Side-chain substitutions in a nanobody modelled against an insect alpha-amylase

The target is a sequence from pancreatic alpha-amylase of Endopterygota, possibly a single domain of the enzyme: MIRFRNVCWGTPMVNWWSNGNNKIAFGRGNCGFVAFNNEGQQDMLEVLQTGLPGGVYCDVISGDKVGNACTGKSIQVLADGRASININRDAEDGVIAIHLESRL

The starting binder is a nanobody (VHH): DVQLVESGGGLVQAGGSLGLSCAASGTDISYNPMGWYRQAPGKQREMVATSIDEKRTLYADSAKGRFTISRDNAKNTVYLQMNSLKPEDTAVYYCNYLDLDGDDGIERYWGQGTQVTVSS

A model of the two together, with the target as the first chain:
Amino acid sequence: MIRFRNVCWGTPMVNWWSNGNNKIAFGRGNCGFVAFNNEGQQDMLEVLQTGLPGGVYCDVISGDKVGNACTGKSIQVLADGRASININRDAEDGVIAIHLESRL
Amino acid sequence: DVQLVESGGGLVQAGGSLGLSCAASGTDISYNPMGWYRQAPGKQREMVATSIDEKRTLYADSAKGRFTISRDNAKNTVYLQMNSLKPEDTAVYYCNYLDLDGDDGIERYWGQGTQVTVSS
């Protein structure tokens, strides 16, 4: 069955970024963005292109969007699509993920 | 429904090798990250290896050079070959799938875990 609301289905990876080691990030079309930090000795703190419209997004790894608030981390995406991405070196998951439906 | 079925865990002597597999159903893994975490008793769960797509992988420092993750999109399965095993690799290993295309947005799935025990 085709799911009409899942606009990212089958969308290829875009906006790939890597520090050349164990920090990476990428987008899915213009509707989703994921970042990974698997470096146990270095925090990830990077300004990255998400490809998303400007707004405040709830990280769906650390929480959910509930009403007009995030129960976990929130990430501000600038009008040009860039966002400051922060993942501590000792974070349990080492991942953040946002998409259009987690925008406030 | 997305389901993950792990296999290949067991008891192995130090220096030995073990292969894990995780077969997914209810989803097409081809474009989504899928990999392995582990949790030893009394420790926080940690990422071991992740297949991002057919070309790109991440490895924890403790796994580099010893473990190899691979992906077979035709079989909808991810594998972890573990070589030169050490007692400190003893843990429950969990398959993880990050579904970027889920009905409610991004969804994260876990397997039930498979025990790996490395005897000295």
């Amino acid at each position: 069955m085709i799911r009409f609301r899942n606009v990212c289905w089958g969308t290829p990876m875009v906006n790939w970024w890597s520090n050349g080691n164990n920090k990476i990030a990428f987008g899915r079309g213009n509707c989703g963005f994921v970042a990974f930090n698997n470096e146990g000795q270095q925090d990830m703190l990077e300004v990255l292109q998400t490809g998303l419209p400007g707004g405040v997004y709830c990280d769906v790894i650390s929480g959910d969007k509930v009403g007009n608030a995030c129960t976990g981390k929130s990430i501000q995406v600038l009008a040009d699509g860039r966002a400051s991405i922060n993942i501590n070196r000792d974070a349990e998951d080492g991942v953040i993920a946002i998409h259009l439906e987690s925008r406030l | 429904d997305v389901q993950l079925v792990e296999s290949g865990g067991g008891l192995v002597q130090a220096g030995g090798s073990l292969g894990l597999s995780c077969a997914a159903s209810g989803t097409d893994i081809s474009y989504n990250p899928m990999g392995w975490y582990r949790q030893a008793p009394g420790k926080q769960r940690e990422m071991v290896a992740t297949s991002i797509d057919e070309k790109r992988t991440l490895y924890a420092d403790s796994a580099k050079g010893r473990f190899t993750i691979s992906r077979d999109n035709a079989k909808n399965t991810v594998y972890l070959q573990m070589n030169s095993l050490k007692p400190e690799d003893t843990a429950v290993y969990y398959c993880n799938y990050l579904d970027l295309d889920g009905d409610d947005g991004i969804e994260r799935y876990w397997g039930q875990g498979t025990q790996v025990t490395v005897s000295s």

The site includes the target's helical residues F4, R5 and C8, strand residues such as I24, F26, R28, V34, F36 and H99, and loop residues such as R3, W9, W16, E92 and D93. Numbering runs sequentially along each chain, without an antibody scheme. All structures here are computed, and each effect reflects a score given to a predicted interface, not a measurement. Each candidate is built on and compared with the baseline, the best design so far. Substitutions always refer to the binder.

The first candidate carries L100->R + R108->Y, both in CDR3. The starting nanobody cannot be placed reliably on the target, so neither original residue has known partners. Predicted affinity decreases. The candidate's placement is also uncertain, which leaves no contacts to explain the decline.

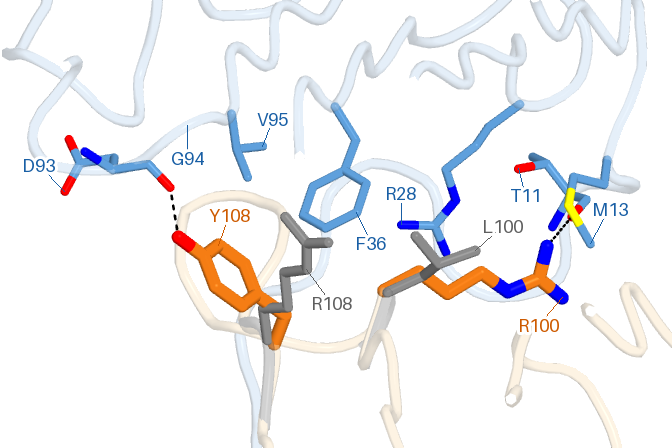
L100->R + R108->Y near target M13, R28, F36 and D93, with the old binder laid onto the new pose, old side chains in gray, new ones in orange and target residues in blue. Dashes in these pictures mark polar contacts in a single prediction; the text follows the consensus of the predictions, so the two can differ.

L58->W enlarges a CDR2 leucine, likewise without assigned partners, into a bulky aromatic residue. The candidate is inferior by the score, and its binding mode remains unresolved.

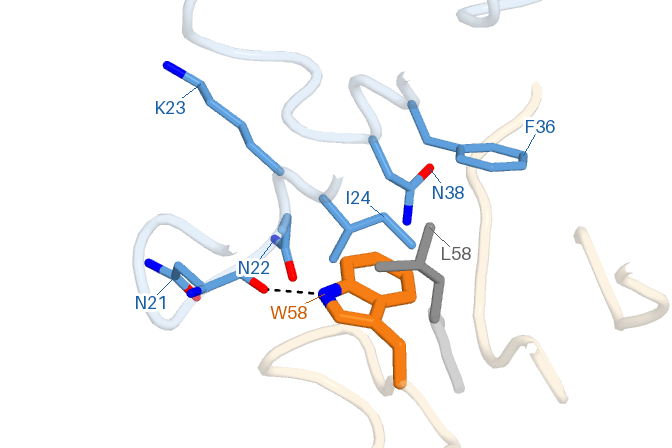
L58->W with target N22, I24, F36 and N38.

L58->N + R108->L makes the same CDR2 position polar and removes a positive charge from CDR3. Predicted affinity again decreases. With no dependable structure before or after, neither substitution can be singled out.

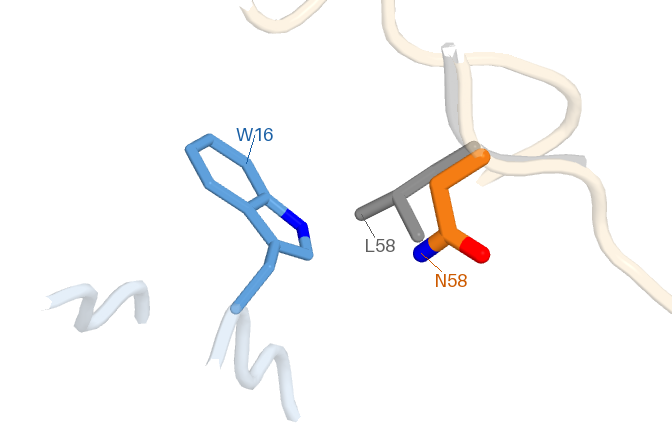
L58->N near target W16, with the old binder laid onto the new pose.

I106->L moves the branch point of a hydrophobic CDR3 side chain whose contacts are so far undefined. This design ranks below the baseline, and the model still offers no settled arrangement from which to infer a cause.

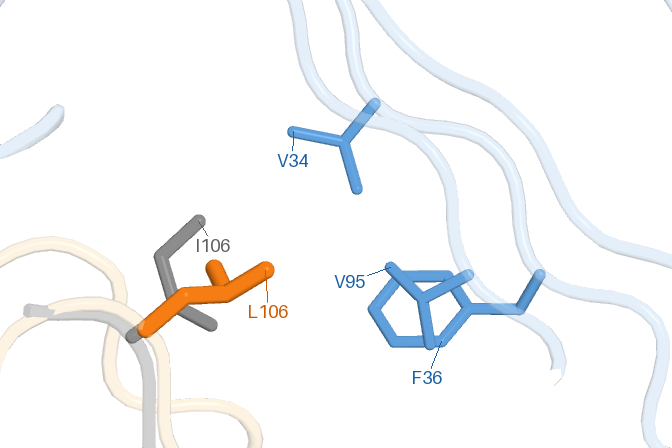
I106->L with target V34, F36 and V95.

P33->L + L98->S replaces a rigid CDR1 proline and shrinks a CDR3 leucine to a small polar residue, neither having established contacts. The pair is inferior by the score. Docking stays uncertain, and the starting sequence remains the baseline.

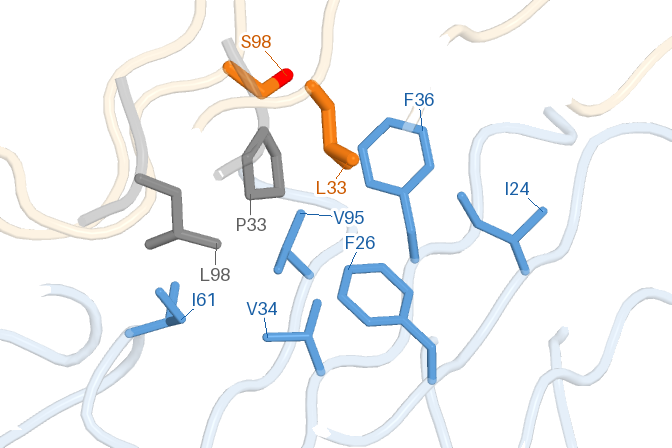
P33->L + L98->S with target I24, F26, V34, F36, I61 and V95.

D101->Q + D103->E alters two CDR3 aspartates with no known partners, neutralizing one and lengthening both. Predicted affinity increases greatly, and a defined complex emerges. Q101 rests against the target's W9 and R28 and hydrogen-bonds to R28 and the backbone of G10. E103 lies along target R3, forms salt bridges with R3 and R5, and makes a main-chain hydrogen bond with F4. The longer acid plausibly reaches these arginines more easily, while a neutral amide may suit the tryptophan better than a carboxylate does. Their separate contributions are unknown, and both enter the baseline.

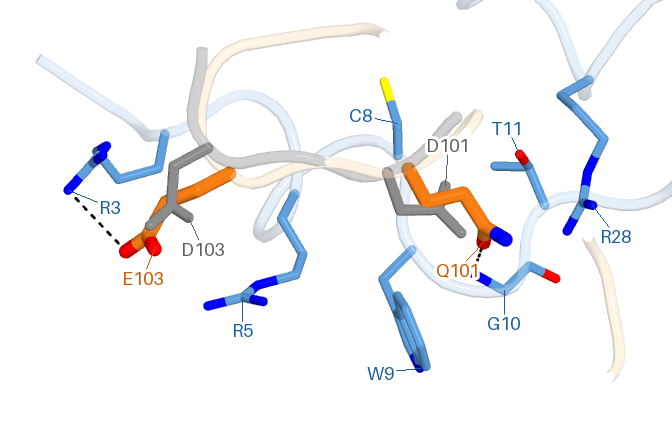
D101->Q + D103->E with target R3, R5, W9, G10 and R28.

R56->Y changes a CDR2 arginine that lies against the target's W16. Predicted affinity falls sharply, and the binder can no longer be positioned with confidence. Arginine can lay its flat, charged end over a tryptophan ring, an arrangement that tyrosine may reproduce poorly in this design.

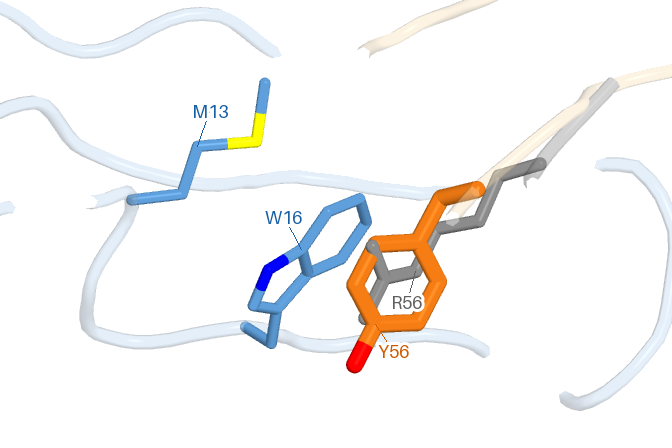
R56->Y with target M13 and W16.

D53->Y + G105->N enlarges two lightly engaged residues: D53 in CDR2 grazes target M13, and G105 in CDR3 grazes F4 and H99. The candidate is far inferior by the score and has no reliable placement. Crowding at either position, or loss of a backbone shape that needs glycine, could be responsible.

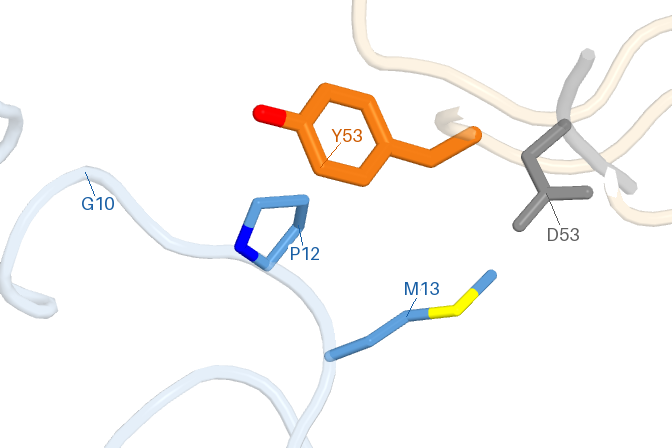
D53->Y with target G10, P12 and M13.

In L58->Q + G102->I, the CDR2 leucine sits against target N22, I24 and F36, and the CDR3 glycine just brushes F4 and R5. A large decrease in predicted affinity follows, and the defined complex is lost. Glutamine would put a polar group on a largely hydrophobic patch, and isoleucine could obstruct the loop's approach to the helix, but these explanations cannot be separated.

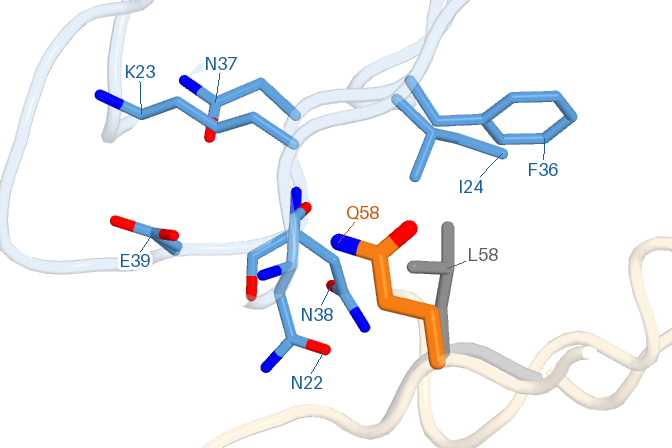
L58->Q near target N22, I24 and F36, with the variant laid onto the earlier design's pose.

Q101->V exchanges the CDR3 glutamine, which contacts target W9 and R28 and hydrogen-bonds to G10 and R28, for a short nonpolar residue. The candidate is superior by the score. V101 gives up those hydrogen bonds but stays against W9 and R28, adds contact with C8, and hydrogen-bonds to R5 through its backbone. A compact hydrophobic group seems to fit here better than a flexible amide, perhaps letting the main chain settle against the helix. V101 joins E103 in the baseline.

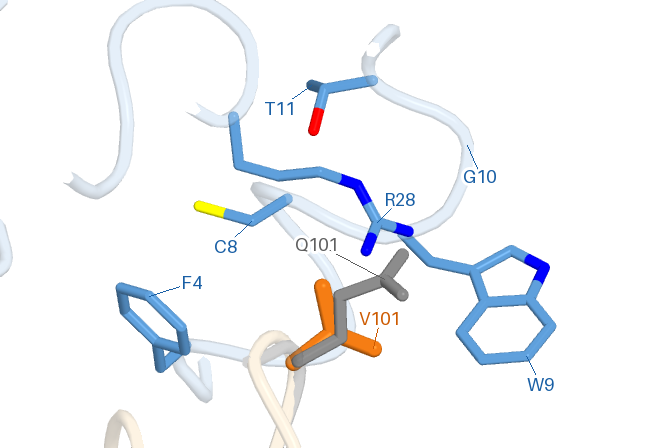
Q101->V with target C8, W9, G10 and R28.

R108->M removes the charge from a CDR3 residue that leans on target I61 and D93 and forms a salt bridge with D93. Predicted affinity decreases steeply, and the binding mode becomes uncertain. Methionine is long and flexible like arginine but cannot pair with aspartate, so the missing salt bridge is the likely cause.

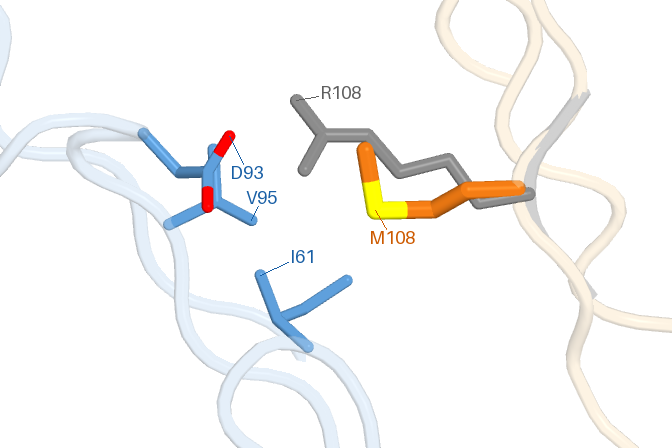
R108->M near target I61, D93 and V95, with the variant laid onto the earlier design's pose.

R56->Y + D104->E combines the CDR2 substitution beside target W16 with lengthening of a CDR3 aspartate that only skims target R3, F4, H99 and E101. The result is far inferior by the score. Y56 still lies against W16, while E104 keeps marginal contact with H99 and E101 alone. The earlier result for tyrosine casts suspicion on position 56, although its retained contact does little to explain so large a loss.

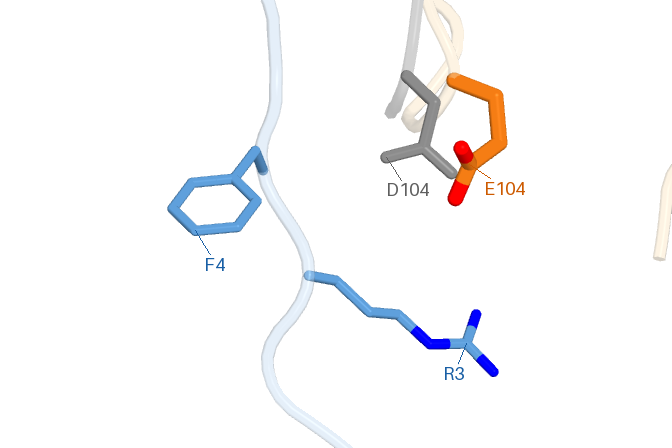
D104->E from the paired substitution, with target R3 and F4.

D104->E is then made alone, at the same loosely engaged position. Predicted affinity is essentially unchanged. E104 grazes target F4, H99 and E101, and the binder's framework R45 gains contact with target E92. Either acid appears acceptable at this margin of the interface, which points to R56->Y as the main liability in the preceding pair. The baseline keeps D104.

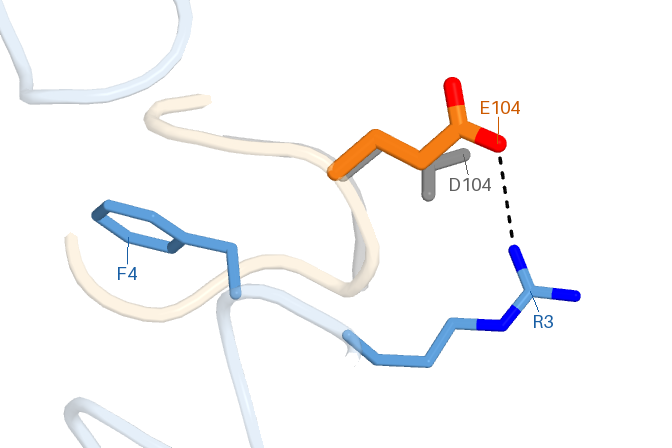
D104->E alone, with target R3 and F4.

K55->R swaps one basic residue for another at a CDR2 position with no persistent target contact. The score is about level with the baseline's. R55 also finds no steady partner, which probably explains the indifference, although the binder's R108 loses its close packing with target D93. The substitution is not retained.

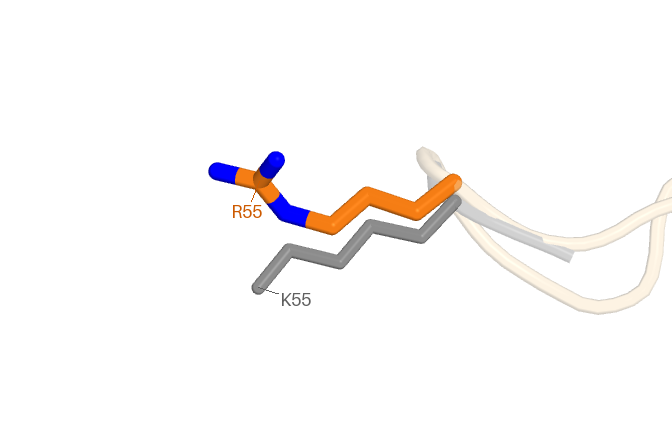
K55->R, with no target residue near enough to draw.

Y31->G + R56->Y removes a CDR1 ring that lightly contacts target M13 and R28, and again replaces the arginine beside W16. Predicted affinity holds about steady. G31 grazes only R28, and Y56 lies against W16. Elsewhere, the binder's R45 gains contact with E92, while its R108 trades packing on D93 for a hydrogen bond to the backbone of I61. The cost of Y56 therefore depends on context. Removing Y31 may let the binder shift to accommodate it, though the contacts do not establish this. The baseline stands.

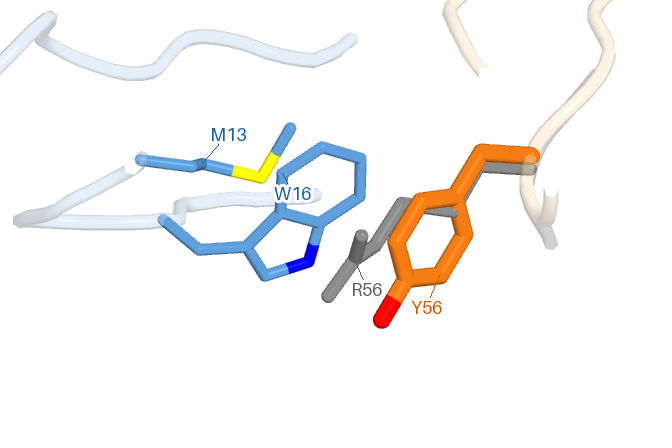
R56->Y from the pair with Y31->G, with target M13 and W16.

G105->R places a long, charged side chain where the CDR3 glycine passes lightly over target F4 and H99. Predicted affinity drops heavily, and no dependable complex remains. Together with the earlier pair containing G105->N, this suggests that the loop needs glycine's small size or backbone freedom here.

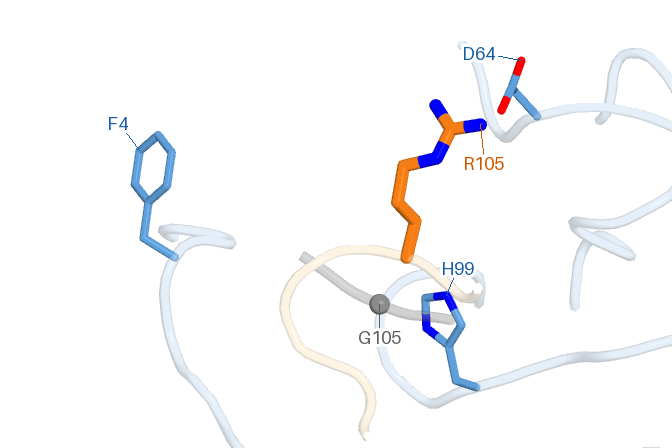
G105->R with target F4, D64 and H99.

Y31->G + R108->M removes both the ring near target M13 and R28 and the arginine that pairs with D93. By the score, it is far inferior to the baseline. G31 just reaches R28, M108 settles against I61 and V95 without engaging D93, and the binder's framework Q44 loses contact with E92. Since R108->M is similarly costly alone, it probably accounts for the loss, and hydrophobic contact appears not to replace the ion pair.

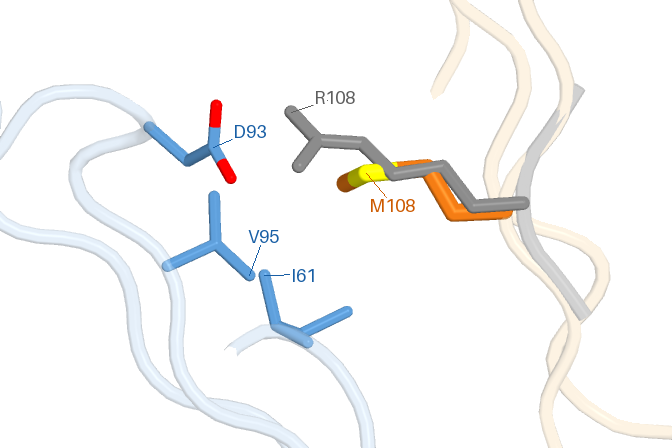
R108->M from the pair with Y31->G, with target I61, D93 and V95.

R108->H puts a shorter, mostly uncharged ring in place of the arginine that contacts target I61 and D93. Predicted affinity decreases greatly. H108 makes only glancing contact with I61 and V95 and forms no salt bridge. As with methionine, the likely explanation is that pairing with D93 requires both reach and positive charge.

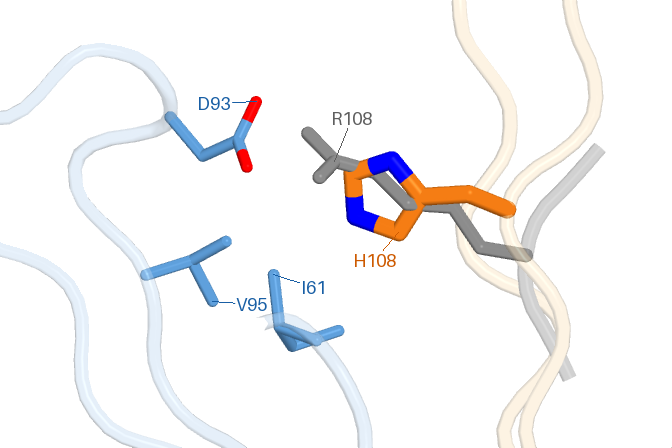
R108->H with target I61, D93 and V95.

The best design overall carries D101->V + D103->E relative to the start. It is far superior to the starting nanobody by the score, although its modelled interface is only moderately confident. Its sequence is: DVQLVESGGGLVQAGGSLGLSCAASGTDISYNPMGWYRQAPGKQREMVATSIDEKRTLYADSAKGRFTISRDNAKNTVYLQMNSLKPEDTAVYYCNYLDLVGEDGIERYWGQGTQVTVSS

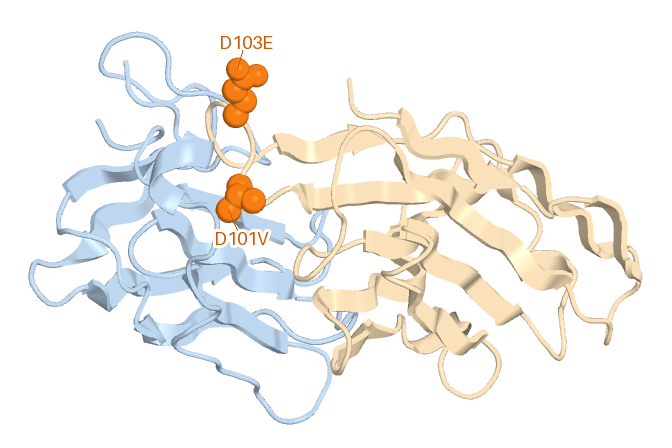
The whole final complex, with the target in pale blue, the binder in pale orange and the side chains that differ from the start as orange spheres.

Against this target, the predictions favor a CDR3 that runs closely along the R3 to W9 segment, with the backbone of binder residues 101 to 103 hydrogen-bonding to F4 and R5. Position 101 does best, among the residues tried, with a compact hydrophobic valine against C8, W9 and R28. Glutamate at 103 supplies a long acid for R3, although its benefit was never isolated. Arginine is preferred at 108, opposite D93, and the framework R45 also pairs with E92 and D93.

The modelled interface further rests on nonpolar side chains. The binder's P33, M47, I52, L58 and L100 cover the target's strand face of I24, F26, V34 and F36, and I106 meets V60, A97 and H99, though their individual importance is largely untested. Arginine is the safer choice at 56, beside W16, since tyrosine is tolerated only together with Y31->G. Conservative changes at 55 and 104 make little difference. The predictions argue against losing the charge at 108 or adding a large side chain at G105 and, less certainly, against combining a polar residue at 58 with bulk at G102.